Side-chain swaps in a minibinder against a bacterial PTS sugar transporter subunit IIA

Target, PTS sugar transporter subunit IIA: MKIMEILVRDAVILDVEAGTKSGVLEEMAGALAGAVASIDAERLLEVLVEREALQSTGIGEGVAIPHGKLPGLDGLVAGFARSRKGVDFDSIDGQPTELFFLLVVPEHAGGRQHLKALARISRFCRNADFRKKLSEAVGLDEVMAVIEVEDGKF

Starting binder, 88 residues: DFMDEYEEMAEVMKRRVKKAAKRKGKSGLDRLKIRFLRRDARRFIRLFRLMRREEAEGSDEEVIRRIMKRIETLLDMIVILLARLIDD

Co-folded model of the target and the binder:
Amino acid sequence: MKIMEILVRDAVILDVEAGTKSGVLEEMAGALAGAVASIDAERLLEVLVEREALQSTGIGEGVAIPHGKLPGLDGLVAGFARSRKGVDFDSIDGQPTELFFLLVVPEHAGGRQHLKALARISRFCRNADFRKKLSEAVGLDEVMAVIEVEDGKF
Amino acid sequence: DFMDEYEEMAEVMKRRVKKAAKRKGKSGLDRLKIRFLRRDARRFIRLFRLMRREEAEGSDEEVIRRIMKRIETLLDMIVILLARLIDD
């Protein structure tokens, strides 16, 4: 599946205000809840915090892919946030996280569609040019275009 | 069957972890990711074997569900790490 099919434009955060791991998760959960009526912000935050506590999704090189299962969804929902100052996200390489891809997974879904989405996002983030373009993007339209171009390569 | 699906995924995962570990020209950061990947893969296999044993013994569904949640967390991370290390 294409990430552009599930990415919520109105929930993209161009510069996260939070300086802590839980604060970033709260800010992203709030943005998605504000854009997607079936998402409750407090419930989403709870599942994200619980998931991160098992094992951090900070995968290094300034990237994290927080994710969690949420009841009441019909399909996968994705969000994106950027932190200009970087956030300590307990990453495997010990470096601050600046780029966040959030994936919300329907609890009733029986398949492994979320694994394909996680793999696809992670593959995008392997590309240093993609990470640089996202860090340098000016405004929402450019962020969306950078992701769309990368999504078109696969 | 849910358990059969997980067993197939375990076999695919084992092959892909070996492929990632055999890559040439790995950076220091790649080697770090491979260390975490191997750790998560070992934990996944151990927990999968435990889940099969608990199921065969007729253990409470809550016990099996908790093990399965841990397995799913590990599988998600293995998939994420493999996608950083190999193209397929």

In the starting model, the binder's third helix covered most of the site. It ran from target Glu50, Arg51 and Leu54, past His67 and the loop bearing Gln55, Thr57 and Ile59, and along the helical stretch from His114 to Arg126. The binder's second helix met target Gln55, Glu61, Ile92 and Asp93, and its first touched Arg112. All structures and binding effects described here, however plausible, were computed and not measured.

Mutant 1. Swapping binder Ala83 to Gly made no appreciable difference to predicted binding. In the third helix, alanine had packed against target Ala119 and formed a backbone hydrogen bond with Arg126, whereas glycine only grazed that surface. Contacts also shifted elsewhere: binder Leu29 and Leu32 gained target Ile92, while the salt bridge from binder Lys33 to target Glu61 was among those lost. Gains and losses may have offset each other, and the starting design remained the running best.

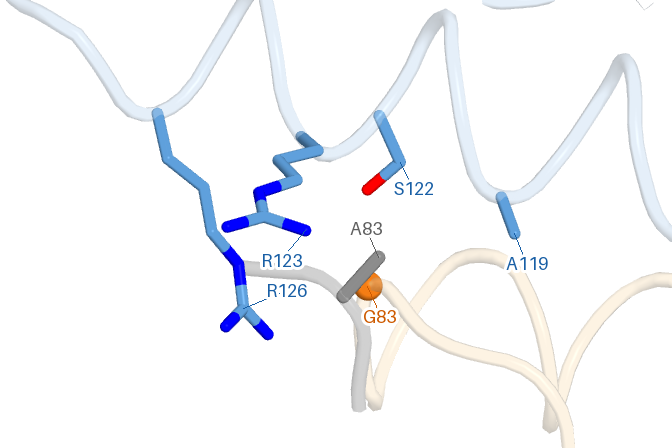
Ala83 to Gly near target Ala119, Ser122, Arg123 and Arg126, with the old side chain in gray, the new one in orange and target residues in blue. The close-ups each come from a single predicted structure, whose polar contacts are dashed; some don't hold up in repeat predictions, and the text doesn't count them.

Mutant 2. Binder Leu75 to Met left predicted binding about the same. Both side chains packed against target Leu115 from the third helix, suggesting that a flexible hydrophobic group served this contact as well as a branched one. The swap was not kept.

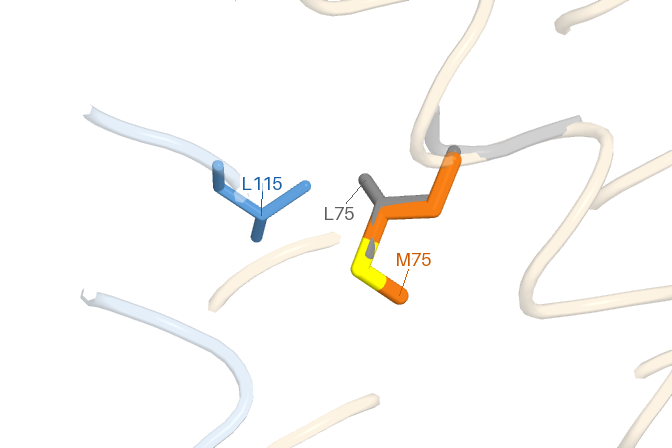
Leu75 to Met beside target Leu115.

Mutant 3. Binder Met77 to Leu gave a poorer predicted binder and was discarded. From the third helix, methionine had lain against both Gln55 and Thr57 of the target loop, but leucine touched only Gln55. Its shape probably fitted the loop less well, despite similar hydrophobicity.

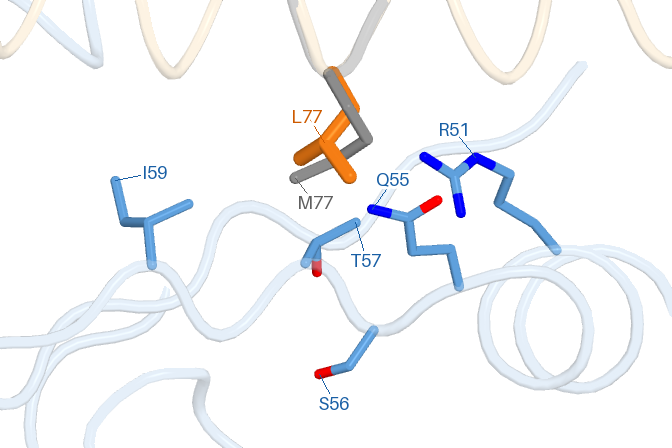
Met77 to Leu with target Arg51, Gln55, Ser56, Thr57 and Ile59.

Mutant 4. Binder Phe2 to Ile, Asp40 to Asn and Thr73 to Val together had little effect on predicted binding and were not adopted. Position 2, in the first helix, had no lasting target contact with either residue. Asn40 preserved the second helix's hydrogen bond to target Gln55, so that bond did not appear to need a charge. Val73, in the third helix, packed against target Arg51 and Leu54 as threonine had.

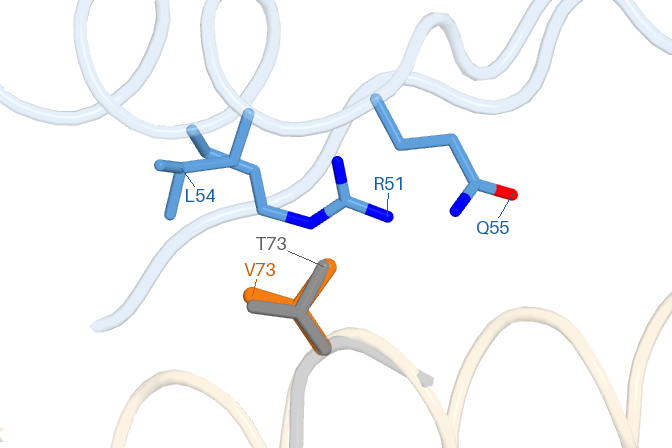
Thr73 to Val near target Arg51, Leu54 and Gln55.

Mutant 5. With binder Tyr6 to Phe, predicted binding was essentially unchanged. Neither ring held a steady contact with the target from the first helix, so removing the hydroxyl presumably cost the interface nothing. Tyrosine was retained.

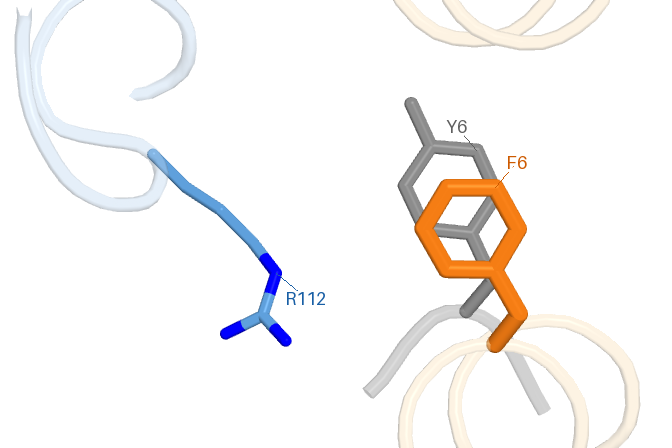
Tyr6 to Phe, shown with target Arg112.

Mutant 6. Binder Met9 to Leu was predicted to bind about as tightly as the running best. Methionine had packed against target Arg112, which leucine merely brushed. This first-helix contact seemed to contribute little, and the swap was dropped.

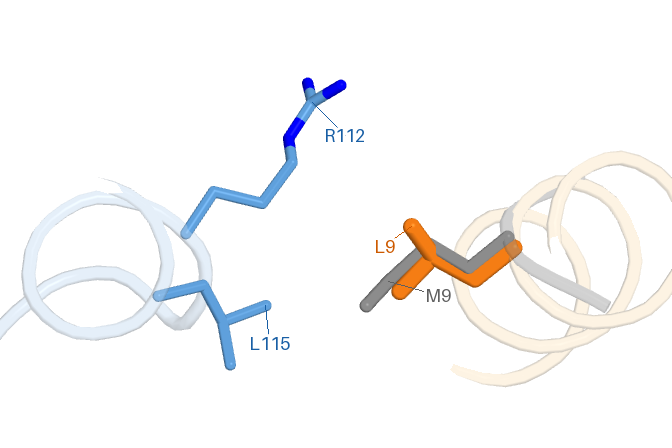
Met9 to Leu near target Arg112 and Leu115.

Mutant 7. Binder Glu72 to Lys was predicted neither to stabilize nor to destabilize the complex noticeably. The swap replaced a salt bridge from the third helix to target Lys69 with two positive charges close together. That would ordinarily be unfavorable, and the contacts did not explain why it was tolerated. Glutamate stayed.

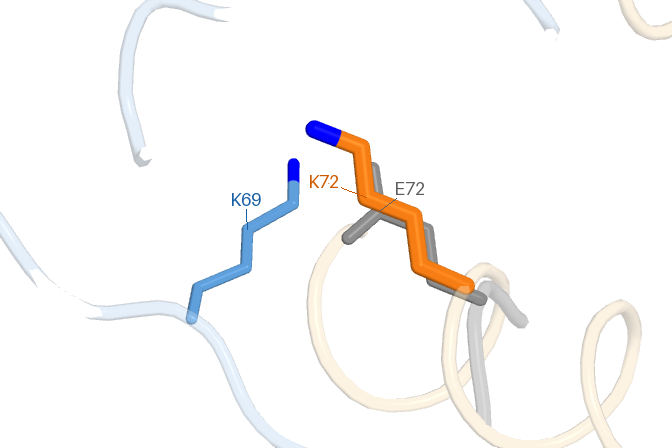
Glu72 to Lys beside target Lys69.

Mutant 8. Combining binder Leu32 to Val, Thr73 to Ile and Leu75 to Phe produced a comparable predicted binder, which was not carried forward. Position 32, in the second helix, exchanged target Asp93 for Ile92. Ile73 still met target Arg51 and Leu54, and Phe75 still met Leu115, so both positions apparently had room for more bulk. Elsewhere, binder Met77 gained target Arg51, and binder Asp76 lost its hydrogen bond to target His67.

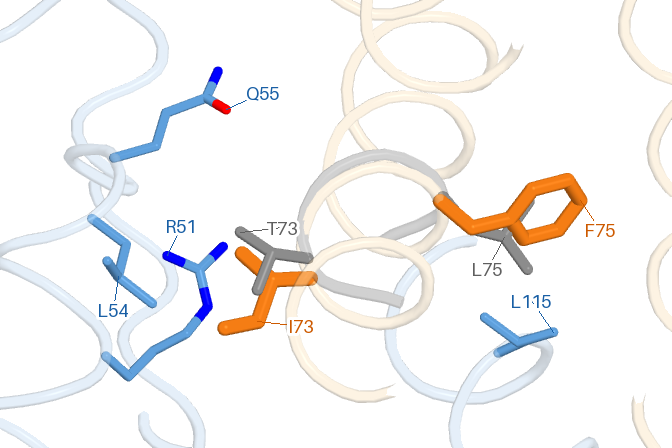
Thr73 to Ile and Leu75 to Phe with target Arg51, Leu54, Gln55 and Leu115.

Mutant 9. Binder Phe36 to Tyr did little to predicted binding. Either ring packed against target Ile92 from the second helix, and the added hydroxyl found no steady partner on the target. The starting design was still the running best.

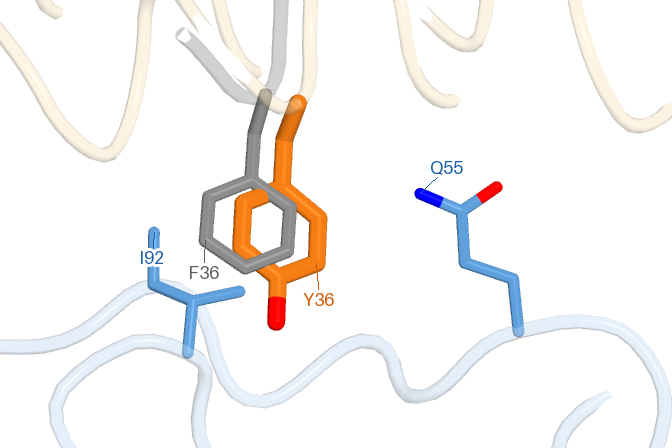
Phe36 to Tyr near target Gln55 and Ile92.

Mutant 10. Binder Arg84 to Met was predicted to improve binding, and this mutant became the running best. At the end of the third helix, arginine had packed against target Ile59, Ser122, Cys125 and Arg126 and formed a salt bridge with Glu61, but it also lay close to the positively charged Arg131. Methionine kept the packing and shed both charge interactions, while binder Ile80 lost a backbone hydrogen bond to target Ser122. A long, uncharged side chain probably suited this partly hydrophobic patch, flanked by arginines, well enough to outweigh the lost bonds.

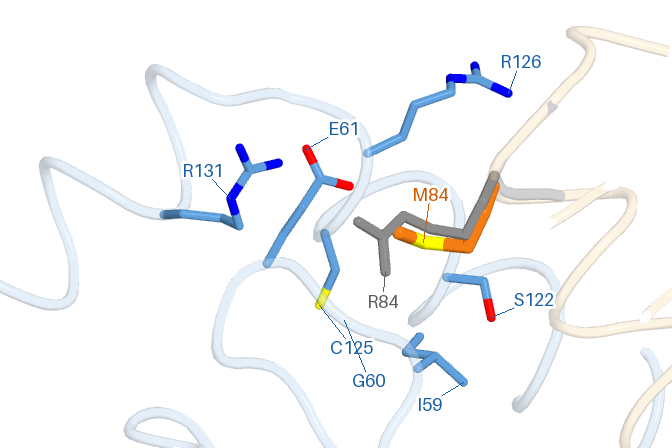
Arg84 to Met among target Ile59, Gly60, Glu61, Ser122, Cys125, Arg126 and Arg131.

Mutant 11. Binder Thr73 to Val, now on its own, was predicted to bind much like the running best and was not kept. Valine again packed against target Arg51 and Leu54, implying that the threonine hydroxyl was dispensable. A distant contact between binder Glu5 and target Arg112 disappeared without evident cost.

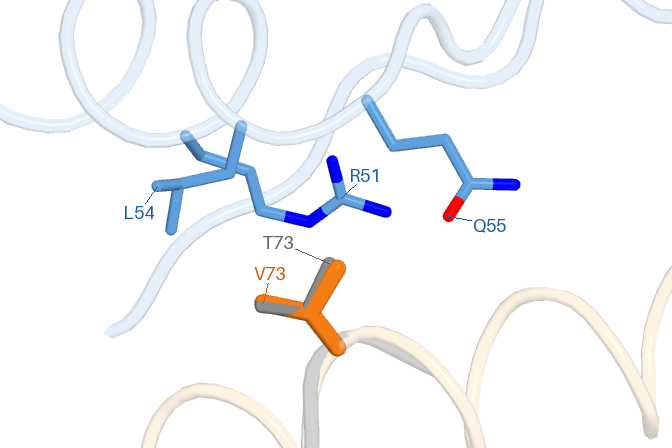
Thr73 to Val with target Arg51, Leu54 and Gln55.

Mutant 12. Binder Leu81 to Asn, Ala83 to Gln and Met84 to Thr were together predicted to destabilize the complex, and were rejected. Position 81, in the third helix, went from grazing target Ile92 to grazing Ile59. Gln83 added packing against target Ser122 and Arg123, but the short Thr84 held only Ser122, giving up Ile59, Cys125 and Arg126. Binder Lys33 also traded its salt bridge with target Glu61 for a hydrogen bond to the Ile59 backbone. Lost packing at position 84 was a plausible cause, although no mutant isolated it.

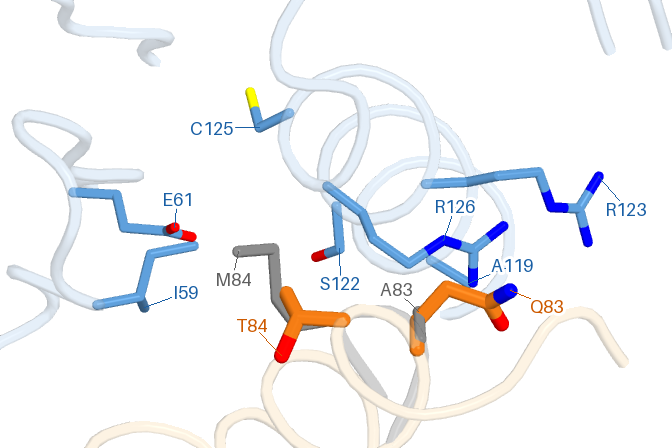
Ala83 to Gln and Met84 to Thr with target Ile59, Glu61, Ala119, Ser122, Arg123, Cys125 and Arg126.

Mutant 13. Binder Leu29 to Tyr, Thr73 to Ile and Met77 to Ile left predicted binding roughly level, so none was adopted. Tyr29, in the second helix, kept target Glu61 but lost Asp93, and Ile73 maintained the packing on Arg51 and Leu54. Unlike leucine in mutant 3, Ile77 reached both target Gln55 and Thr57. This supported the idea that covering Thr57 mattered, though the accompanying swaps prevented a clean comparison.

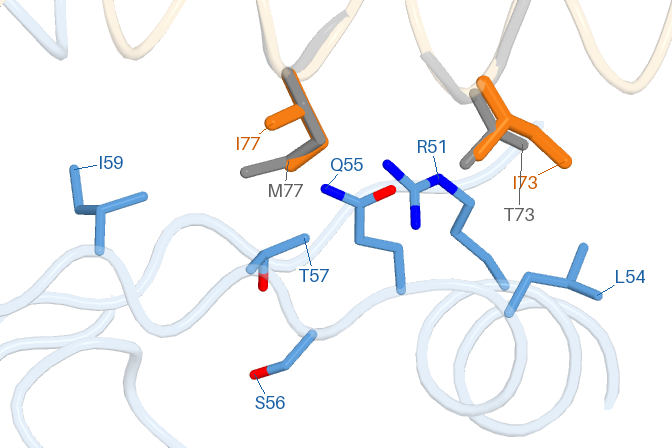
Met77 to Ile and Thr73 to Ile with target Arg51, Leu54, Gln55, Ser56, Thr57 and Ile59.

Mutant 14. Binder Met9 to Phe, Lys69 to Phe and Glu72 to Asp gave a better predicted binder, and all were carried into the new running best. In the third helix, Phe69 replaced a salt bridge to target Glu50 with packing against Glu50 and Leu54. The shorter Asp72 preserved the salt bridge to the target's Lys69. The first helix lost its packing on target Arg112, with Phe9 making no steady contact, and binder Leu29 lost target Asp93. Covering the hydrophobic Leu54 with an aromatic ring may have supplied the gain, but the swaps were not tested separately.

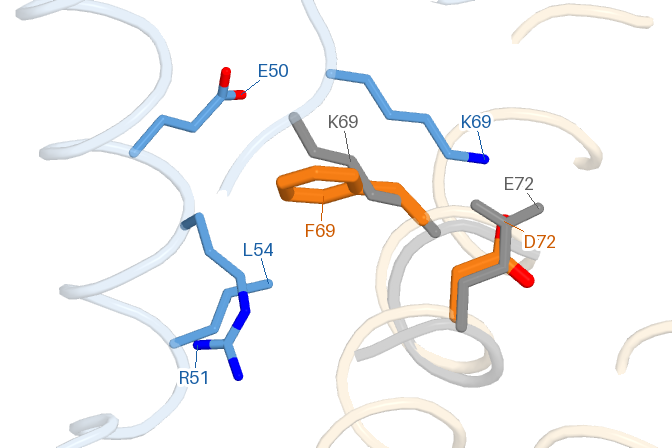
Binder Lys69 to Phe and Glu72 to Asp with target Glu50, Arg51, Leu54 and Lys69.

Mutant 15. Binder Asp4 to Glu brought no clear change in predicted binding and was not kept. The swap conserved the charge at a first-helix position that had no steady target contact before or after.

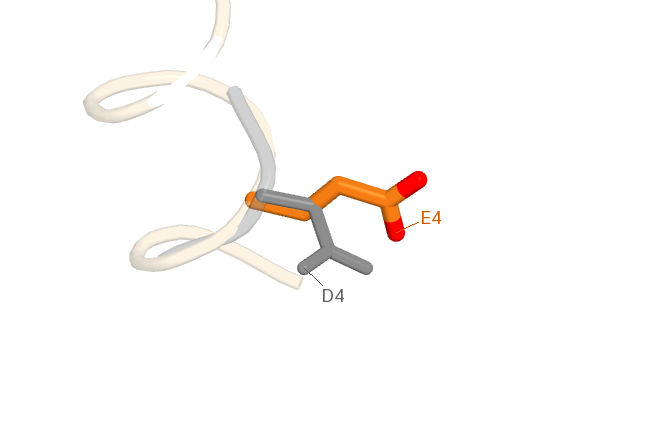
Asp4 to Glu, with no target residue near enough to be drawn.

The best design overall was mutant 14, which carried Met9 to Phe, Lys69 to Phe, Glu72 to Asp and Arg84 to Met. It was predicted to bind far more tightly than the starting design, and its interface was modelled with confidence.

Final binder: DFMDEYEEFAEVMKRRVKKAAKRKGKSGLDRLKIRFLRRDARRFIRLFRLMRREEAEGSDEEVIRRIMFRIDTLLDMIVILLAMLIDD

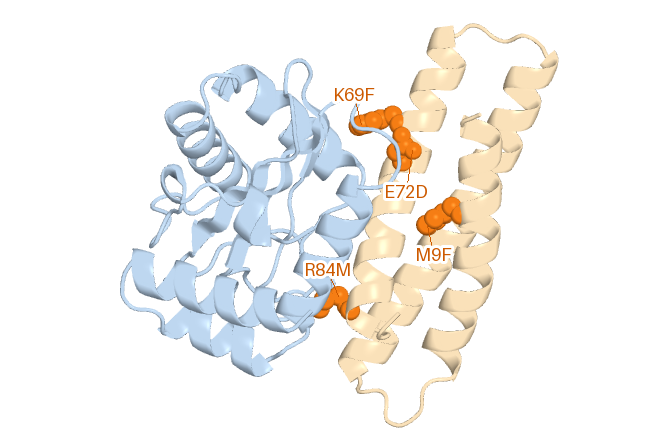
The final complex, with the target in pale blue, the binder in pale orange and side chains that differ from the start as orange spheres.

For this target, the predictions favored an interface carried by the binder's third helix. They favored a long, uncharged side chain at position 84 against target Ile59, Cys125 and Arg126, and Met or possibly Ile at 77 to span Gln55 and Thr57. An aromatic ring at 69 over target Leu54 was also favored, though only as part of a combination. Position 73 accepted Thr, Val or Ile, and position 75 accepted Leu, Met or Phe.

Several binder residues in the final model were never varied, so their preferences remained untested. These included Val79 and Ile80 on the target's hydrophobic surface, Asp76 bonded to target His67 and His114, and Asp87 paired with target Arg126. The second helix added an aromatic ring at 36 on target Ile92, a hydrogen bond from 40 to Gln55 and a salt bridge from Lys33 to Glu61, while the first helix appeared to matter little.

The predictions argued against Leu at 77, against Arg at 84 and, less certainly, against a short polar residue at 84. Overall, they favored close packing at the ends of the third helix's contact surface over the salt bridges originally made by positions 69 and 84.